# Nanobody design review: Rieske 2Fe-2S domain-containing protein

Target, a Rieske 2Fe-2S domain-containing protein from Betaproteobacteria: MPWKKVCSLNDLEKDQIAEFDVQGVLVAVVRGENQPVVIPPMCPHLEEPLCEGVCDGRTLTCHKHLWQWDLETGNPMGLAQKPLKRYDSKVEGDTLFALIDQEILYDYE

Starting nanobody, numbered sequentially along the chain: DVQLVESGGGLVQPGGSLRLSCAASESFFKGYIMAWYRQGPGEQRELVAVINDDGDTLYADSVKGRFTISRDNAKNMVYLLMSNLRPEDTAVYYCNRGFYGPWGQGTQVTVSS

A model of the two together, with the target as the first chain:
């Protein structure tokens, strides 16, 4: 079972977007107002890092073209035309784990 | 090593206007999304407005139509023009490049009769 430690929640502030190398797979973590969300580090639209964007608690906004997603569902909002893919995650104590079998990638064509 | 400084806050009556400024170093500013946040008394810091490098903007619903964010990429400046101010706009206002970066000391805006 490929549950892997991503980070300690004590290392993240609310609305922070941070990148972590999880055994060779780069992910981003967004700590909104609910459970942390573990996502591929690049925007679904273009290869732009999501950690340079913003979170307002519920909505992630990419820095380049302001595509937005609901963090809880991955559903596109506003201008976004592709969903935000997410890794399954769980918290045990203060530690965030993610189910990382293979790296999730987007097709940018 | 100071990467950004907010200014322009003050005491203003309801219905008044203020223009906040954010001066940033080139390395902190160039190419990045910039944003204004605010933190009212006893409240969490909340996002107010964002502007990307190309000048596209988004606003929190509570300030749409009253606030305007802008940037001057040549001077590494971000501005927040606040109009029709209300008592609930009272807060310390912070400028940043997205959330994860050093926070300045902010600039206090107080809207009171």

All structures and binding effects described here were computed, and none was measured.

## 1. Y32F + I33T

Due to Y32F + I33T in CDR1, the predicted interaction was weaker than in the starting design, which remained the reference. F32 lay against target E52 just as the tyrosine had. T33 kept the isoleucine's contact with target H63 and added a hydrogen bond to its backbone. The contacts did not explain the decline, and neither swap was tried alone.

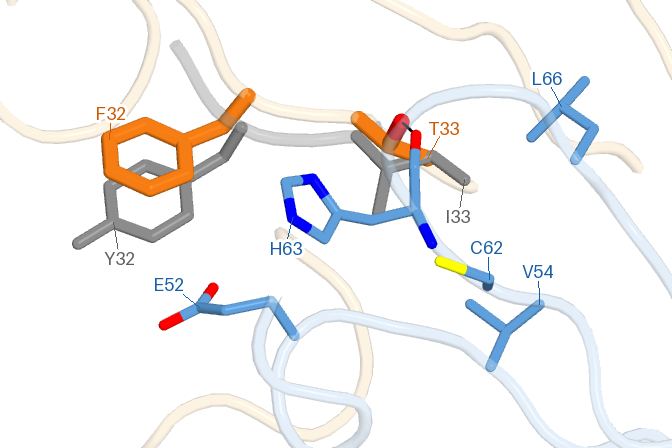
Y32F + I33T near target E52 and H63, with old side chains in gray, new ones in orange and target residues in blue. Dashes in these pictures mark polar contacts in a single prediction; only those that persist from model to model count as bonds in the text.

## 2. F99N

Modelling F99N in CDR3 suggested better binding, and this mutant became the reference. The phenylalanine had rested on target E13, D15 and Q16, whereas the asparagine only grazed target C51 and G53. Binder Y32 also lost its contact with target E52. A small amide may suit these polar surroundings better than a bulky hydrophobic ring, although no new contact accounted for the gain.

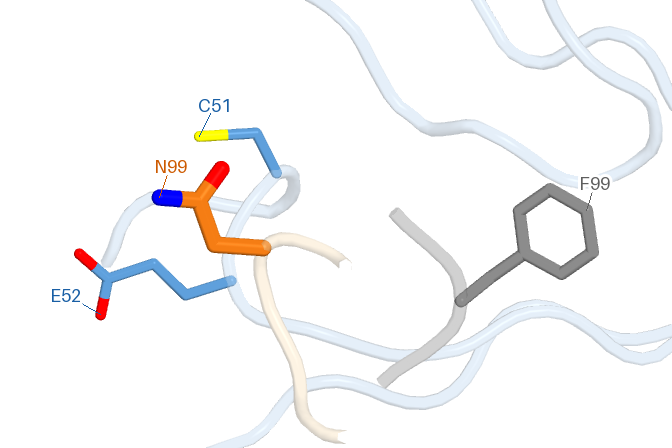
F99N near target C51 and E52, with the old binder laid onto the new pose.

## 3. I33L + D56A + L58I

The binder carrying I33L + D56A + L58I was predicted to outperform the reference, and all three swaps were carried forward. L33 still met target H63, and in CDR2, I58 still covered target L66 and Q68. A56, like the aspartate before it, only brushed target L66, while binder N52 gained packing against that residue. Removing a charge beside a leucine may have helped, but so may either change in aliphatic shape.

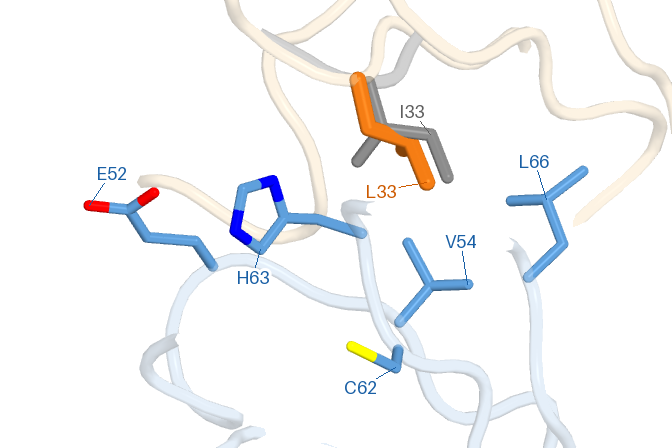
I33L among target E52, V54, H63 and L66.

## 4. L33T + V50L + T57D

After L33T + V50L + T57D, the binder was expected to bind far more loosely, and the reference stood. T33 again added a hydrogen bond to the backbone of target H63. In CDR2, L50 reached beyond the valine's partner, target V54, to T61 and L66, while position 57 stayed at the fringe of target L66. Binder R97 even gained a salt bridge with target E52.

More contacts therefore did not mean a better prediction. Crowding at 50, a charge near the leucine or lost hydrophobic surface at 33 could each have contributed.

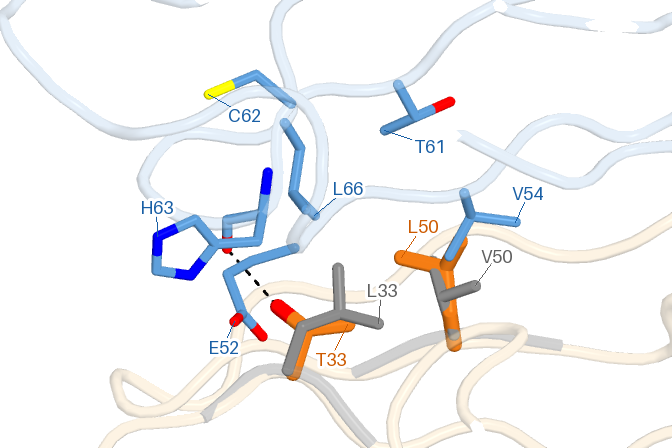
L33T + V50L beside target V54, T61, H63 and L66.

## 5. R97Y + G98R

With R97Y + G98R in CDR3, the modelled interaction was reinforced, and the pair joined the reference. Neither new side chain held a steady contact with the target, and the glycine's faint touch on target G53 and V54 disappeared. The gain appeared next door, where binder N99 now packed against target Q16 and hydrogen-bonded to the backbone of target C51 and G53. The pair probably acted indirectly, by shaping the loop that presents N99, though their separate roles were unresolved.

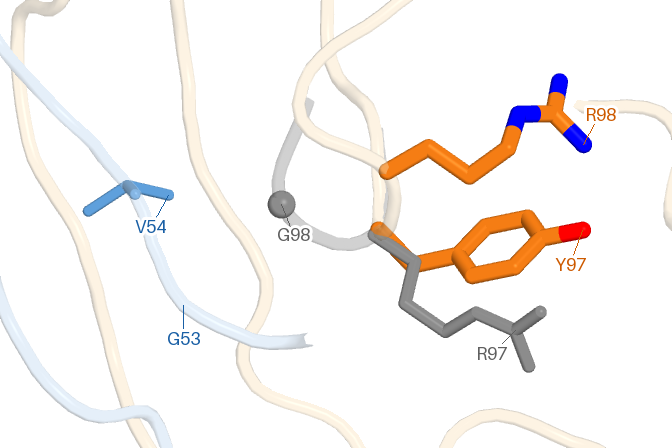
R97Y + G98R near target G53 and V54.

## 6. I58W

Evaluating I58W suggested much poorer binding, so I58 stayed. The isoleucine had spanned target L66 and Q68, but the tryptophan met only Q68. Binder N52 also came away from target L66, and binder V50 from target V54. The large, rigid ring probably unseated CDR2 from a surface that accommodated smaller aliphatic side chains.

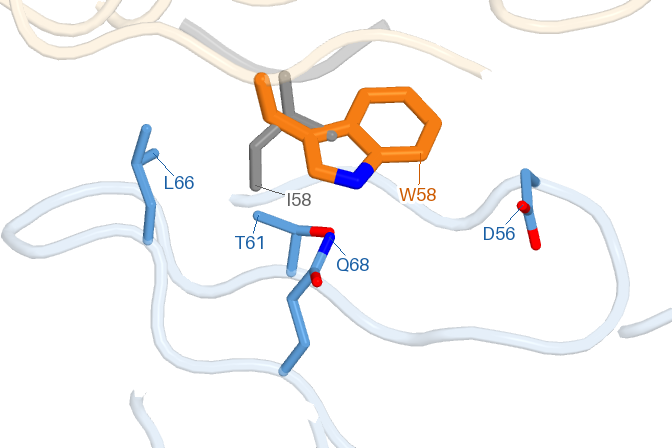
I58W beside target D56, T61, L66 and Q68.

## 7. Y100R

The mutant carrying Y100R in CDR3 fell far below the reference in predicted binding and was dropped. The tyrosine had lain against target Q16, whereas the arginine found no steady partner. Binder N99 lost both its packing on target Q16 and a hydrogen bond to the backbone of target I17, and binder V50 left target V54.

New contacts, including binder L33 on target V54 and a salt bridge from binder R98 to target E52, did not compensate. The ring at 100 seemed to help hold its neighbor in place.

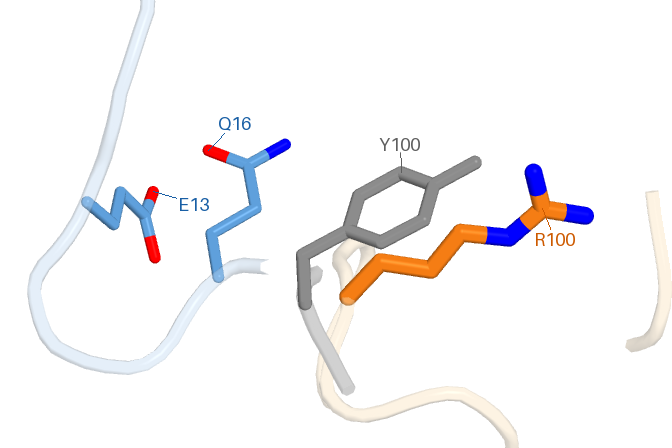
Y100R near target E13 and Q16.

## 8. A35M

After A35M in CDR1, predicted binding was much looser, and the alanine was retained. It had scarcely reached target V54, and the methionine made full contact there. Binder L33 also gained target G53 and V54, but binder V50 lost its hold on V54. The longer side chain apparently displaced an existing contact, so the room beside A35 may not have been a cavity worth filling.

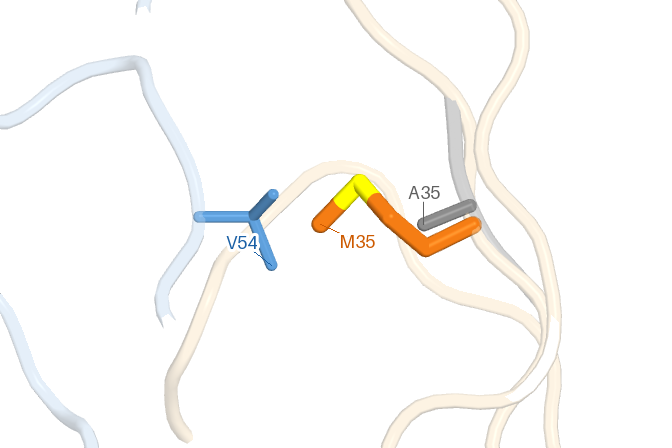
A35M next to target V54.

## 9. N99Q

Due to N99Q, the computed interaction was severely undermined, leaving the reference unchanged. The asparagine had packed against target Q16 and I17 and hydrogen-bonded to the backbone of target I17, C51 and G53. The glutamine lay instead on target V54 and C55, bonding to the C55 backbone. Both side chains end in an amide, so one extra methylene probably put that group out of register with the asparagine's partners.

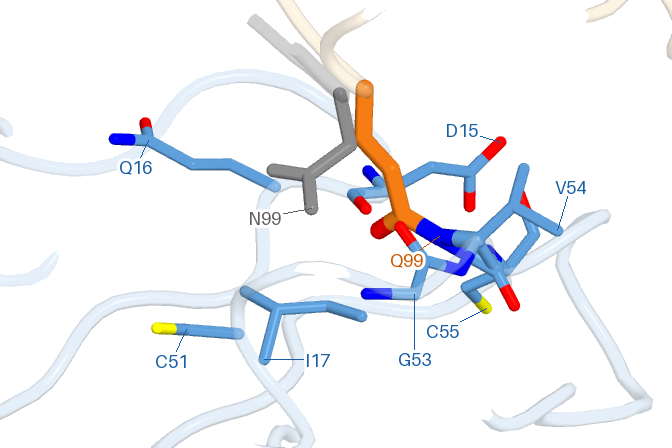
N99Q among target Q16, I17, C51, G53, V54 and C55.

## 10. L33K + I58D + Y100N

Modelling L33K + I58D + Y100N pointed to far poorer binding, and none of the swaps was kept. The mutant could not be placed reliably on the target, so its contacts were unknown. In the reference, L33 met target H63, I58 met target L66 and Q68, and Y100 met target Q16. Making all three charged or polar plausibly removed packing from every CDR at once.

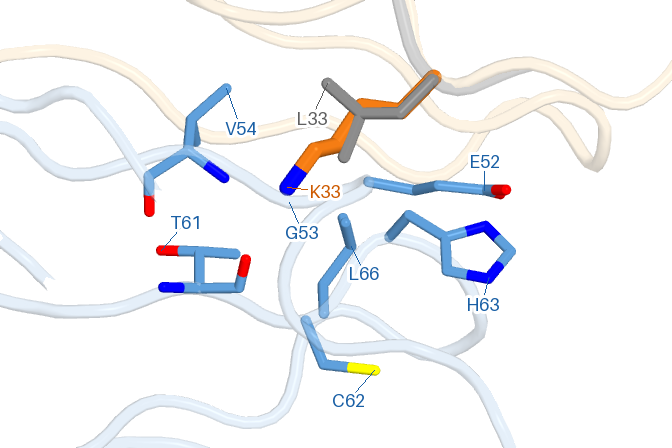
L33K near target V54 and H63, with the mutant laid onto the reference pose.

## 11. N52I + N99L

The binder carrying N52I + N99L was predicted to trail the reference by a wide margin and was set aside. Its position on the target was uncertain. N52 had hydrogen-bonded to the backbone of target K64 and packed against target L66, while N99 had bonded to the backbone of target I17, C51 and G53. Aliphatic side chains cannot form such bonds, so the mutant may have lost its anchors in both CDR2 and CDR3.

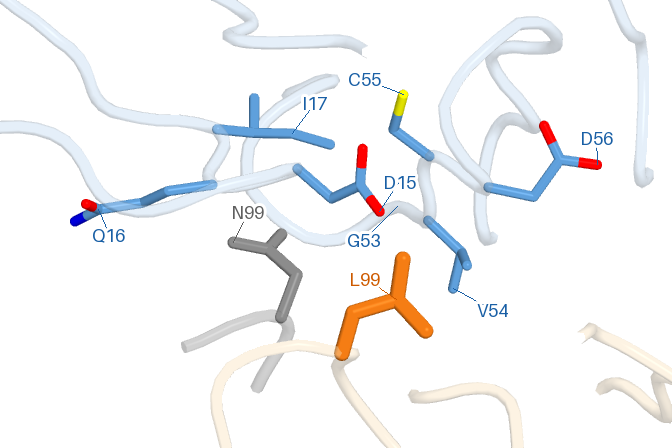
N99L near target Q16, I17, G53, V54 and C55.

## 12. L33H + N52L + N99R

After L33H + N52L + N99R, the binder was expected to bind far less tightly, and the reference held. No dependable binding arrangement emerged. Histidine put a polar ring where leucine had met target H63, and L52 had no amide to offer the backbone of target K64. Arginine can donate hydrogen bonds but was probably too long to reproduce those of N99. No single swap could be blamed.

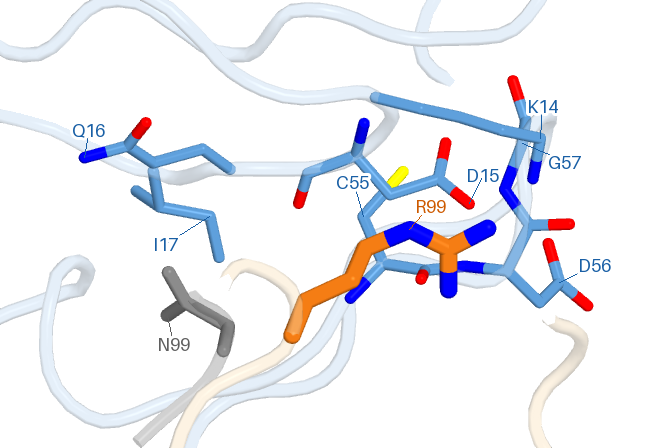
N99R near target D15, Q16, I17 and C55, with the mutant laid onto the reference pose.

## 13. A56D + I58V + N99L

With A56D + I58V + N99L, the predicted interaction was greatly weakened, and the mutant was discarded. Binder D56 remained marginal to target L66, and V58 preserved the contacts with target L66 and Q68. L99 settled against target D15, V54 and C55 with none of the asparagine's hydrogen bonds.

Binder V50 gained target L66, but both it and binder L47 lost target V54, and the backbone of binder G101 lost its hydrogen bond to target E13. Given the N99Q result, position 99 was the likeliest cause, although it was not isolated here.

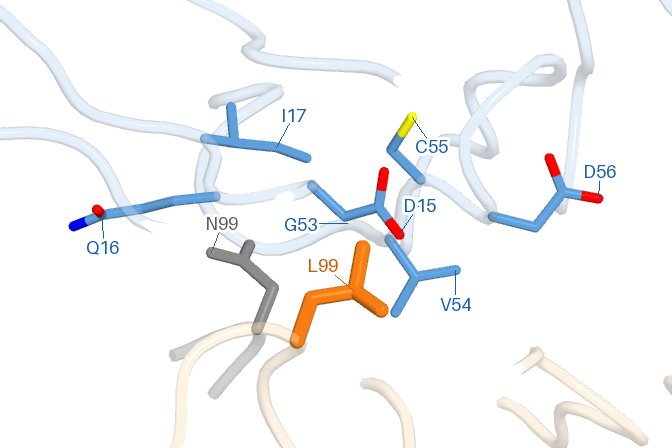
N99L beside target D15, Q16, I17, V54 and C55.

## 14. N52T + T57S + Y100F

Evaluating N52T + T57S + Y100F suggested poorer binding, so the reference was kept. T52 still packed against target L66 but lacked the hydrogen bond to the backbone of target K64. S57 stayed peripheral to target L66, and F100 preserved the ring contact with target Q16. The missing bond was the most visible explanation, though a cost from the other swaps could not be excluded.

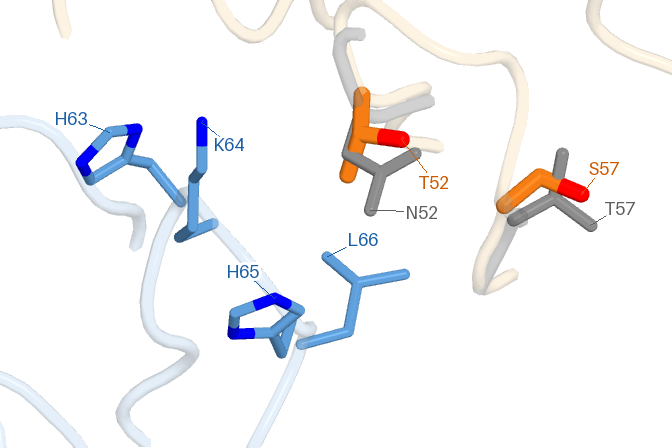
N52T + T57S beside target H63, K64, H65 and L66.

## 15. L33F + Y100K

The mutant carrying L33F + Y100K greatly underperformed the reference in modelled binding and went no further. F33 extended from target H63 onto G53 and V54, while K100 gave up target Q16 and only skimmed target I17. Binder L47 lost target D56, binder V50 lost target V54, and binder N99 lost target Q16. The last two losses echoed Y100R, implicating the lysine, though the added bulk at 33 may also have interfered.

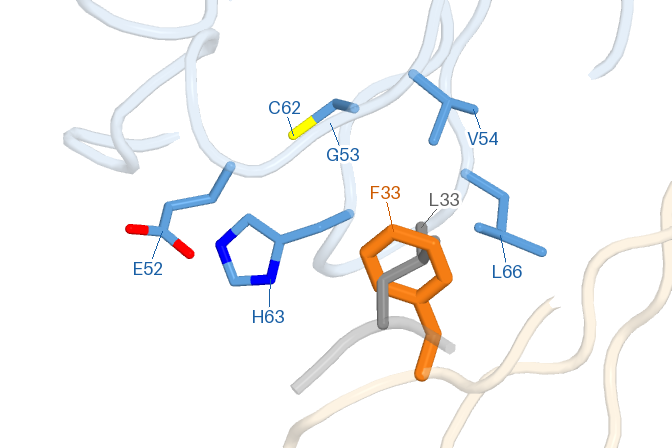
L33F among target G53, V54 and H63.

## 16. L33Y + A35R + A56N

After L33Y + A35R + A56N, predicted binding was far looser, and the reference again stood. The complex was too uncertain for contacts to be assigned. The swaps enlarged side chains that had faced target H63, V54 and L66, respectively. Since methionine alone had been poorly tolerated at 35, a long, charged arginine beside target V54 was a reasonable suspect.

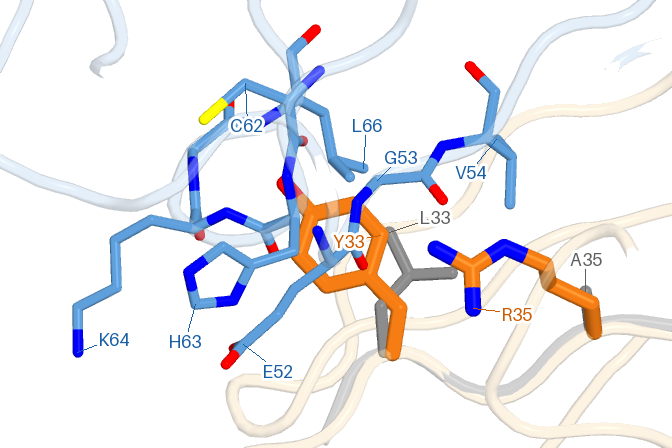
L33Y + A35R near target V54, H63 and L66, with the mutant laid onto the reference pose.

## The best design and what the target favors

The best design was mutant 5, which carried I33L + D56A + L58I + R97Y + G98R + F99N. It was predicted to bind far better than the starting nanobody, with a confidently modelled interface.

Final sequence: DVQLVESGGGLVQPGGSLRLSCAASESFFKGYLMAWYRQGPGEQRELVAVINDDGATIYADSVKGRFTISRDNAKNMVYLLMSNLRPEDTAVYYCNYRNYGPWGQGTQVTVSS

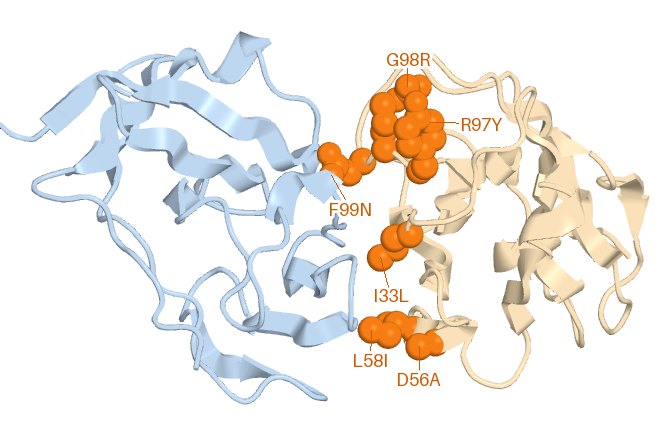
The whole final complex, with the target in pale blue, the binder in pale orange and side chains that differ from the start as orange spheres.

The predictions favored two binder asparagines that reached the target's backbone. N99, which bonded to target I17, C51 and G53, had the clearest support, since it beat both phenylalanine and glutamine in single swaps. N52 bonded to target K64, and every mutant replacing it fared worse, though each had other changes. Around N99, the predictions favored Y97 and R98 as a pair and a ring at 100 against target Q16, with tyrosine the best supported.

Modest aliphatic side chains suited the rest of the binder's loop contacts: L33 on target H63, V50 on target V54, and I58 on target L66 and Q68, with alanines at 35 and 56. The remaining contacts came from positions that were never swapped. Binder L47 lay on target V54 and D56, and binder Q44 on target K14. Target E13 formed a salt bridge with binder R45 and hydrogen bonds with binder W103 and the G101 backbone.

The predictions argued against extra bulk at binder positions 35 and 58, a longer side chain at 99, and a long, positively charged one at 100. Every mutant that lost the contact between binder V50 and target V54 fared far worse, and those that gained a hydrogen bond to target H63 or a salt bridge to target E52 still fell short. Preserving the asparagine bonds and the compact packing around target V54 and L66 was favored over adding contacts.